Mutating a nanobody against a Fulvivirga acyl carrier protein

The target, an acyl carrier protein from Fulvivirga: MEVENTRQIIQVLKRLIASEQNLALENIQDHNSFFDLGLDSISAVYLMELAENELNIKLTPLDFWDYPTIAQFAEYIFNQNFKR

The starting nanobody, which is the binder: QVQLVETGGGLVQAGGSLRLSCAASGRIFSILDMAWFRQAPGTEREFVALIDNDGNTAYADSVKGRFVISRDNDKNMAYLQMNSLKSEDTAIYYCGANVQYRDPSTGRLVVKRYWGQGTQVTVSS

The predicted pose of the binder on its target:
């Protein structure tokens, strides 16, 4: 997947969360915390694996401990893997 | 708030076992998610194992079947039992913790994380 901005990563994360948590995509907001959406540390490790595969990148599991909202985490991913 | 101190590291022969301990200070241990990470020289810090506050666990593929994470909420301890050790398990092992809860008075999500200073594990052939 070619990623040009943080918005594209946000949409990937929302789609994965919606599928894994059985949530309607329109009910998932950028500022939502992963924990508010029903993820815990265990399910977040699994979400990281799904995101790694979708974006073709390497993530350190539990990075979401530092970046607990979708927007914060997406910006972190973009800056680490795609900016420059 | 919460301080984490790792113990139990040392020198061990390949095929041997070690048990790491992580002592947590503070009153909120029972609501912490606890994890172990490791870092070998010249590498990135890598996830090893996680135990959540309900006792559910997850492991890195490289340690599944050899390492067991556990916790004792009465003693404010998390443990990592490391069996069948290999030379590639040589690293500094770090205990980490995370808490998230909804503050009932404000409705705000509180998320905090903590790290220990690490303990060396060296596996010799």

The site on the target is mostly helical. It combines nonpolar side chains (Phe35, Ile42, Val45, Pro61, Leu62 and Trp65) with polar Ser41 and acidic Asp66, plus Asp40 in a loop. The nanobody meets it with its three CDR loops and part of its framework. Residues are numbered sequentially along each chain, not by an antibody scheme. All structures and binding effects here are predicted by computer rather than measured. Each variant is made from the running best, initially the starting nanobody, and compared with it.

1. What does glycine in place of Ala35, in the binder's CDR1, do? The variant is a better predicted binder and becomes the running best. Alanine rests against the target's Trp65, which glycine only grazes. Some contacts elsewhere fade, but the binder's Phe37 now reaches Trp65, its Leu32 meets target Phe35, and its Asp33 gains a hydrogen bond to the backbone of target Ser41. Removing the methyl group may let the surfaces settle together differently.

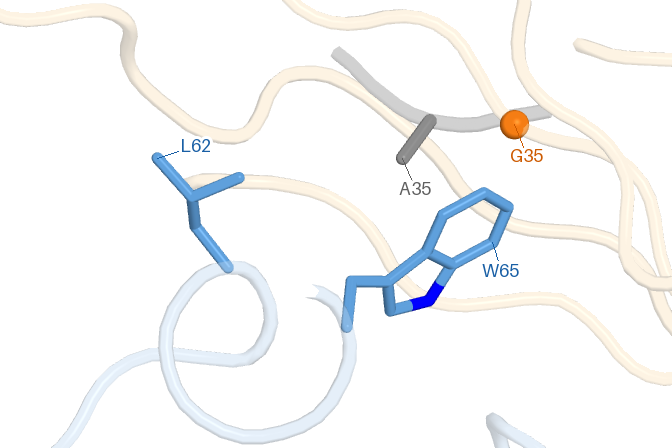
Glycine in place of Ala35 near target Leu62 and Trp65, with the old side chain gray, the new one orange and target residues blue. Each close-up shows one of several predicted models, with close polar atoms joined by dashes; the text goes by what most predictions agree on, which may be fewer bonds.

2. How does glutamine in place of Leu50, in CDR2, fare? It scores far below the running best. Leucine lies against the target's Ser41, Pro61 and Trp65. The variant cannot be placed reliably on the target, so its contacts are unknown. In this sequence, a polar amide may not make up for the lost nonpolar contact.

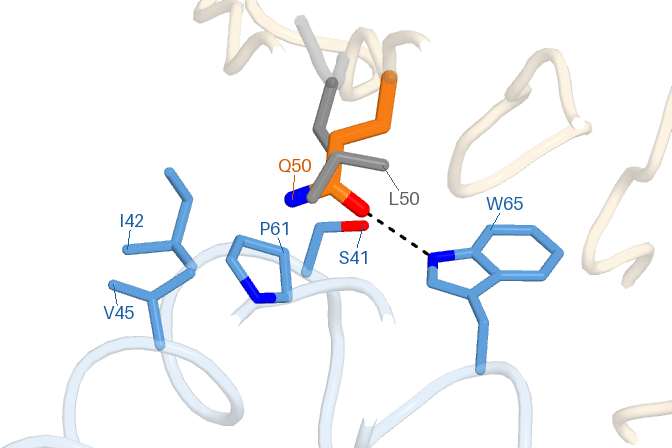
Glutamine in place of Leu50, with target Ser41, Ile42, Val45, Pro61 and Trp65.

3. What about isoleucine in place of Leu32, in CDR1? This mutation is predicted to stabilize the complex and is carried forward. Isoleucine keeps leucine's contact with target Phe35 and also touches Asp40, while the binder's Asn98 gains a hydrogen bond to target Ser41. The two side chains are the same size, so the gain probably comes from shape.

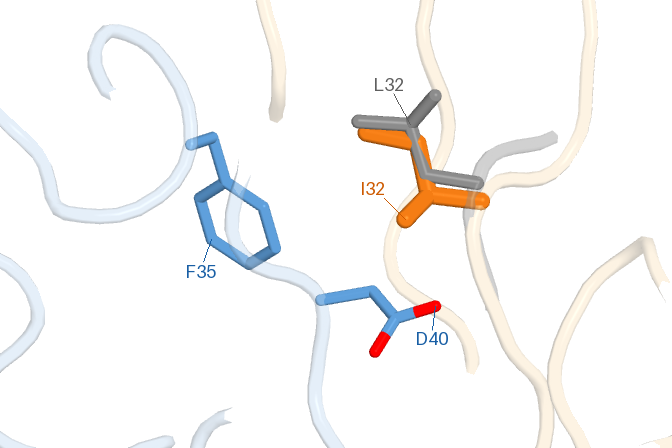
Isoleucine in place of Leu32, beside target Phe35 and Asp40.

4. What follows from glycine in place of Asp33, in CDR1? The variant is a much poorer predicted binder. Aspartate hydrogen-bonds to both the side chain and the backbone of target Ser41. Glycine has no side chain to do this, which may be why the model finds no dependable arrangement for the complex.

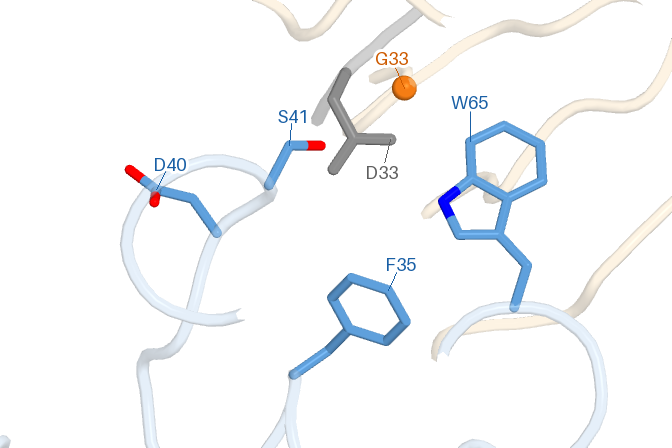
Glycine in place of Asp33, with target Phe35, Asp40, Ser41 and Trp65.

5. Does leucine in place of Asn56, in CDR2, make a difference? It scores about level with the running best, which stays as it is. Both residues lean on the target's Ile42, and making that contact more hydrophobic brings no evident benefit.

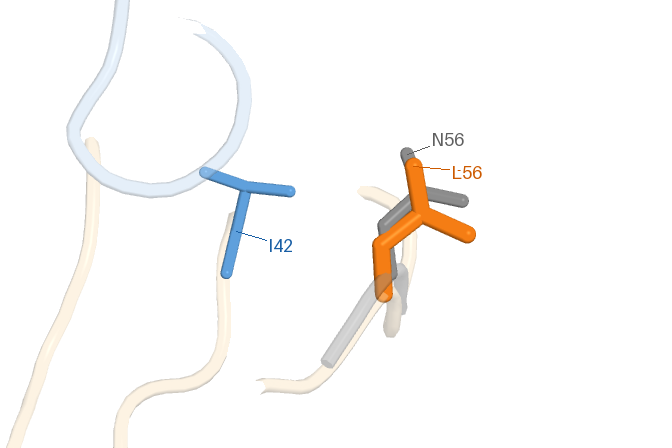
Leucine in place of Asn56, next to target Ile42.

6. What happens with proline in place of Gly96, at the base of CDR3? The mutation is predicted to destabilize the complex greatly. Proline presses on target Trp65, which glycine only brushes. However, the binder's Trp115 loses Trp65, and its Arg113 gives up a salt bridge to target Asp66 while picking up Pro68. The rigid ring may shift CDR3 and its neighbours.

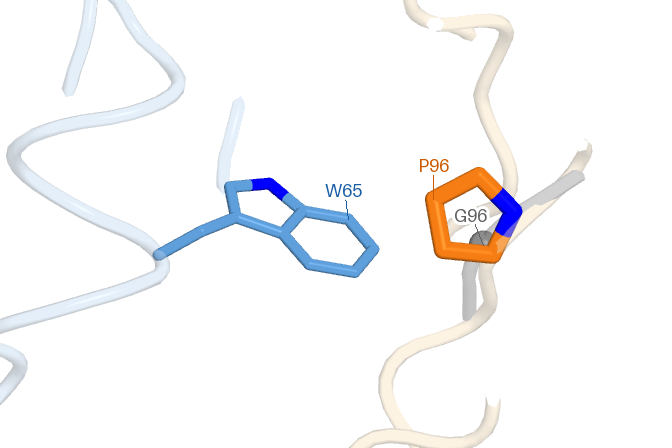
Proline in place of Gly96, near target Trp65.

7. How does aspartate in place of Leu50 compare? It scores far below the running best, and its position on the target is uncertain. Leucine's contacts with target Ser41, Pro61 and Trp65 suggest a sheltered spot, where a short, charged side chain would be costly to bury.

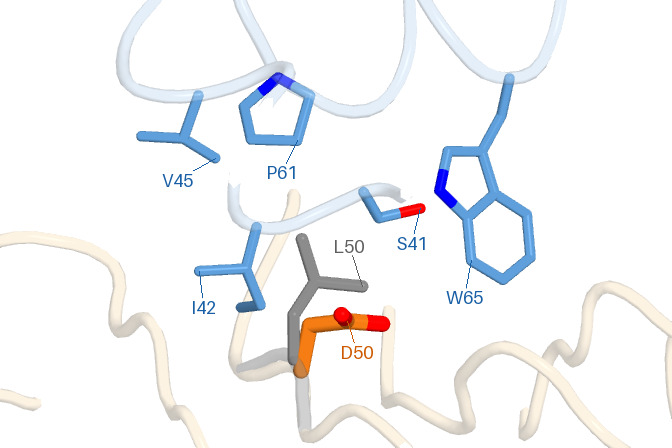
Aspartate in place of Leu50, overlaid on the earlier complex, with target Ser41, Pro61 and Trp65.

8. What is the effect of arginine in place of Asp52, in CDR2? The result is a much poorer predicted binder. Aspartate touches the target's Asp40 and Ile42, bringing like charges together, so a positive charge might seem a natural fit. Yet no trustworthy complex emerges, perhaps because arginine is too long for the space.

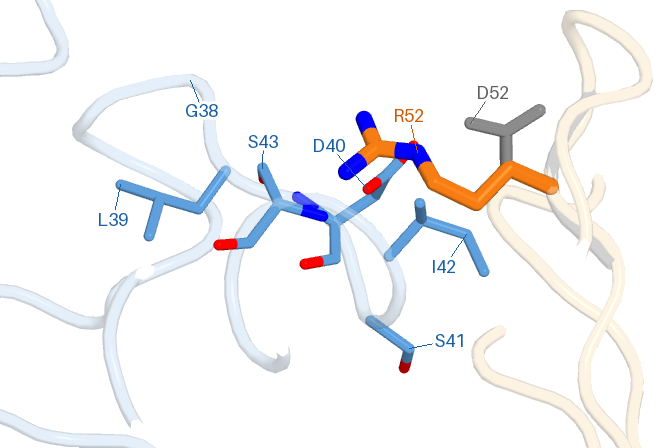
Arginine in place of Asp52, overlaid on the earlier complex, with target Asp40, Ser41 and Ile42.

9. And phenylalanine in place of Gly96? This is predicted to destabilize the complex severely, and the model cannot settle on a binding position. Glycine sits just within reach of target Trp65. Taken with the proline variant, this suggests little room for a side chain here.

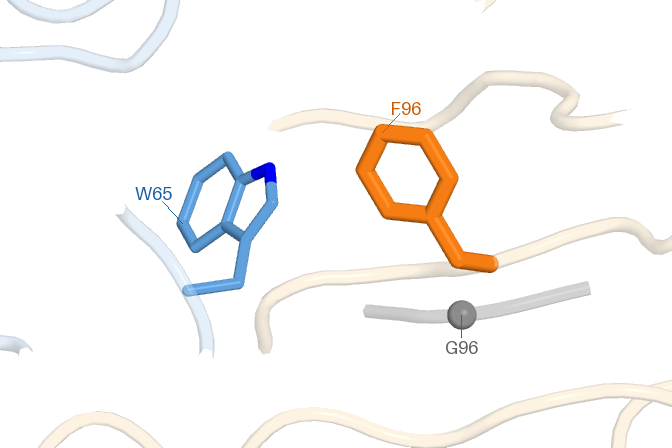
Phenylalanine in place of Gly96, near target Trp65.

10. What comes of serine in place of Ile51, in CDR2? The variant scores below the running best. Either residue makes only marginal contact with target Ile42, so the interface does not explain the drop. Isoleucine may instead support the loop from within the nanobody.

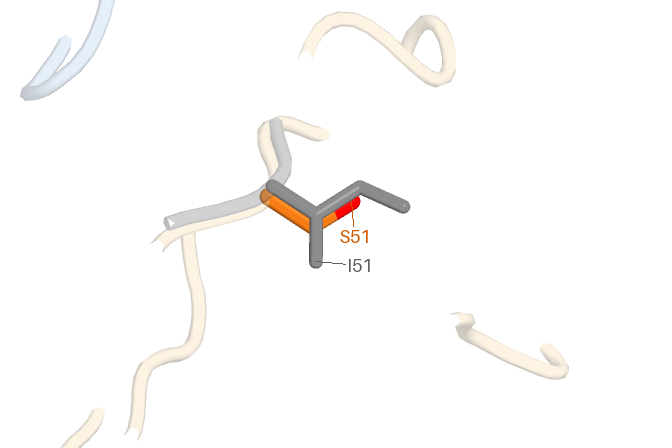
Serine in place of Ile51, with no target residue close enough to be drawn.

11. How does glutamine in place of Asp33 do? It makes a far poorer predicted binder, with no reliable placement on the target. Glutamine can form hydrogen bonds, but it is longer and neutral, and probably cannot reproduce aspartate's fit against target Ser41.

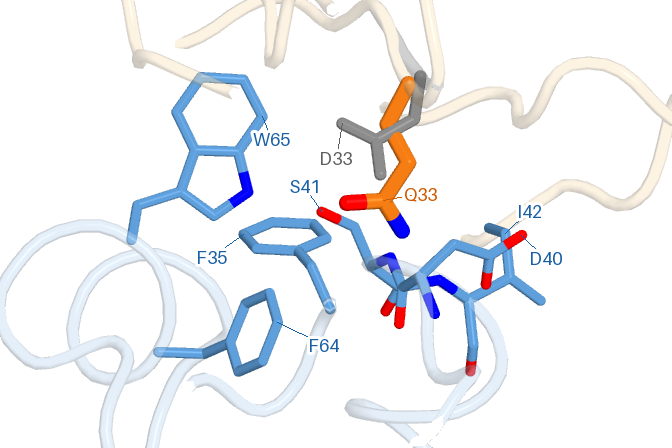
Glutamine in place of Asp33, overlaid on the earlier complex, with target Asp40, Ser41 and Trp65.

12. What changes with tyrosine in place of Asn56? Predicted binding is essentially unchanged, and asparagine stays. The ring touches target Ile42, as asparagine and leucine do, and finds no further partner. This position appears tolerant of quite different side chains.

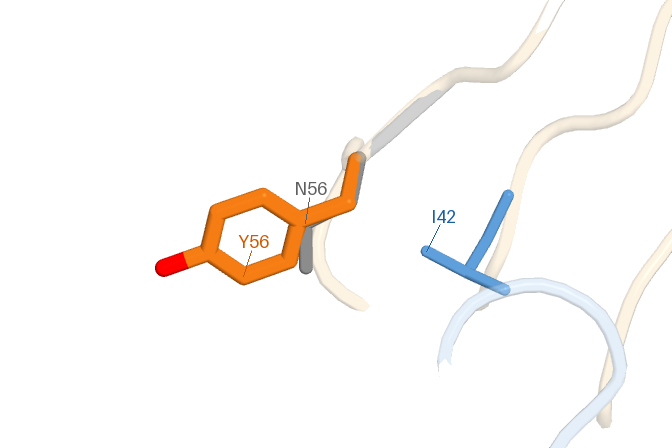
Tyrosine in place of Asn56, next to target Ile42.

13. Where does histidine in place of Asn98, in CDR3, leave the design? The variant is a poorer predicted binder. Asparagine touches target Phe35 and hydrogen-bonds to Ser41. Histidine keeps Phe35 and adds Trp65 but loses the hydrogen bond, so its bulkier ring may be a worse match for this spot.

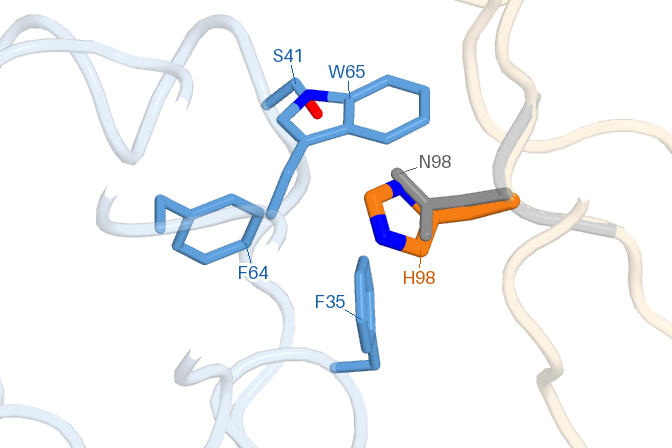
Histidine in place of Asn98, with target Phe35, Ser41 and Trp65.

14. What does glutamate in place of Asp33 bring? It scores far below the running best. Glutamate retains the hydrogen bonding to target Ser41 and reaches Trp65, but its charge lies close to Asp40. The binder's Ile32 loses target Asp40 and its Leu50 loses Ser41 and Pro61, although its Arg113 engages Asp66 more closely. The extra length seems to disturb the neighbouring fit, and charge repulsion may contribute.

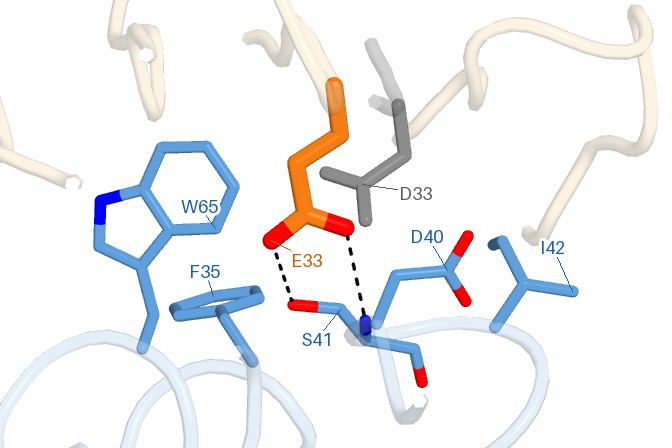
Glutamate in place of Asp33, with target Asp40, Ser41 and Trp65.

15. Does lysine in place of Arg113, in CDR3, matter? The variant scores much the same as the running best, so arginine remains. Each residue lies along target Trp65, hydrogen-bonds to its backbone and forms a salt bridge with Asp66. Either long, positive side chain appears to serve.

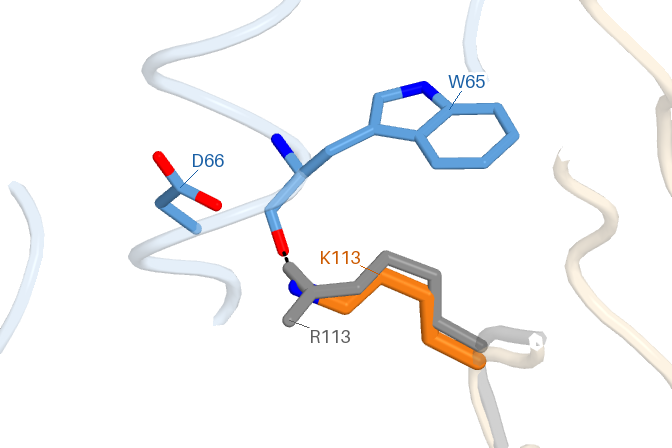
Lysine in place of Arg113, beside target Trp65 and Asp66.

16. What about asparagine in place of Asp52? This variant is a better predicted binder and becomes the running best. Asparagine keeps the contacts with target Asp40 and Ile42, and offers Asp40 a hydrogen bond where there was a like charge. The binder's Arg45 also reaches target Leu62. Unlike arginine, the amide removes the repulsion without adding bulk, which likely explains the gain.

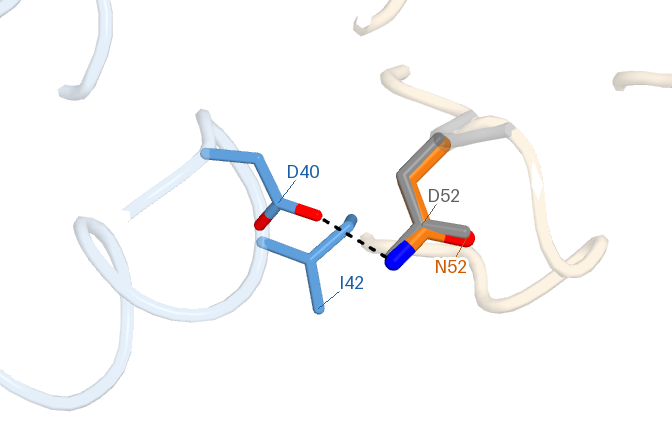
Asparagine in place of Asp52, beside target Asp40 and Ile42.

17. How does alanine in place of Asp33 fare? The mutation is predicted to destabilize the complex strongly, leaving the binding position unresolved. A methyl group cannot hydrogen-bond to target Ser41. With glycine, glutamine and glutamate also scoring poorly, the position seems to need both aspartate's chemistry and its length.

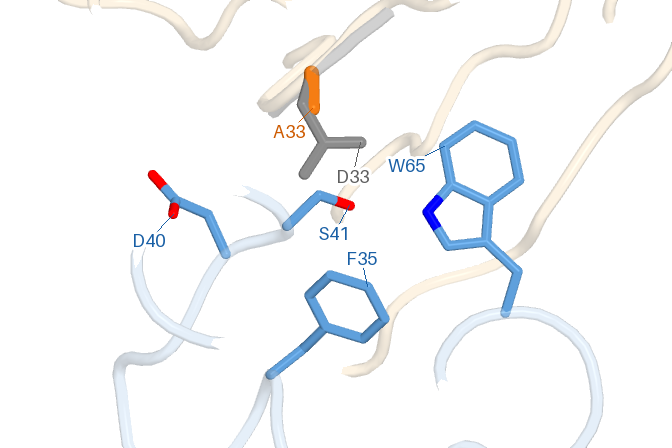
Alanine in place of Asp33, overlaid on the earlier complex, with target Asp40, Ser41 and Trp65.

18. What does glutamine in place of Leu50 do in the present running best? It scores above that design and is kept. Leucine touches target Ser41, Pro61 and Trp65, whereas glutamine hydrogen-bonds to Trp65 and the Ser41 backbone and rests against Ser41 and Ile42. The binder's Asp33 gains contact with Trp65, while its Ile32, Arg45 and Trp115 lose target Asp40, Leu62 and Trp65, respectively. The same mutation scores far lower in variant 2, which lacks Ile32 and Asn52. These may help the amide find its partners, though neither is tested separately with it.

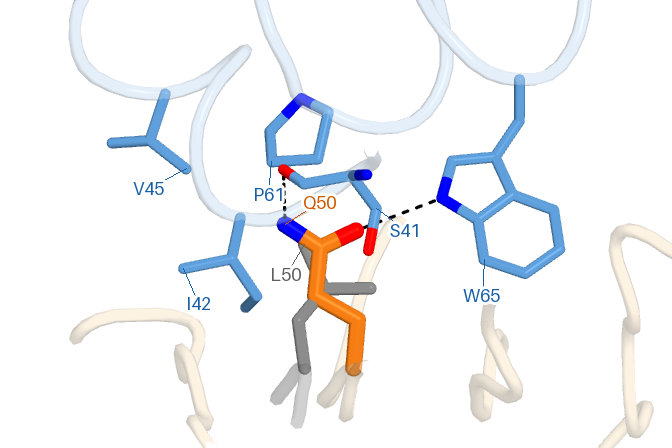
Glutamine in place of Leu50, with target Ser41, Ile42, Val45, Pro61 and Trp65.

The best design overall carries Ile32, Gly35, Gln50 and Asn52. It is a far better predicted binder than the starting nanobody, and its interface is modelled with confidence.

Its sequence: QVQLVETGGGLVQAGGSLRLSCAASGRIFSIIDMGWFRQAPGTEREFVAQINNDGNTAYADSVKGRFVISRDNDKNMAYLQMNSLKSEDTAIYYCGANVQYRDPSTGRLVVKRYWGQGTQVTVSS

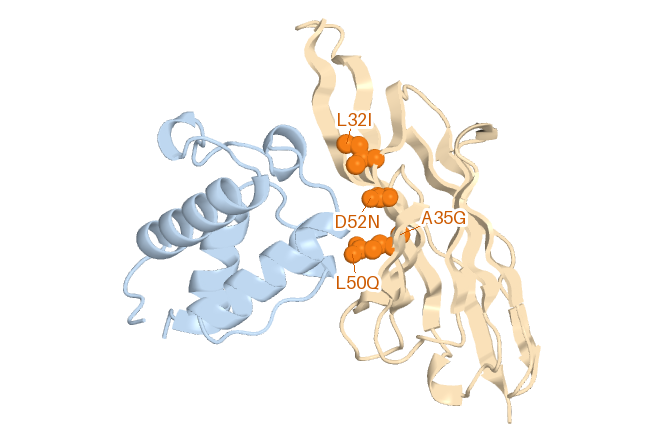
The whole final complex, with the target pale blue, the binder pale orange and the side chains that differ from the start as orange spheres.

For this target, the predictions favor short, well-placed polar side chains around its Asp40 and Ser41. Aspartate at binder position 33 hydrogen-bonds to Ser41 and is preferred to every replacement tried, even though it lies near Asp40 in the final model. Position 52 does best with a small neutral hydrogen-bond donor facing Asp40. Glutamine at 50 links Ser41 and Trp65, but is favored only in the design that already has Ile32 and Asn52.

Around this polar centre, the binder's Ile32, Asn98 and Val111 cover target Phe35, and its framework residues Phe37, Phe47 and Trp115 cover Pro61, Leu62 and Trp65 between them. The predictions favor glycine at binder positions 35 and 96, near target Trp65, and a long positive side chain at 113 for target Asp66. Position 56 is permissive. They argue against replacing Asp33, against aspartate at 50, serine at 51, arginine at 52 or histidine at 98, and against adding bulk at 96.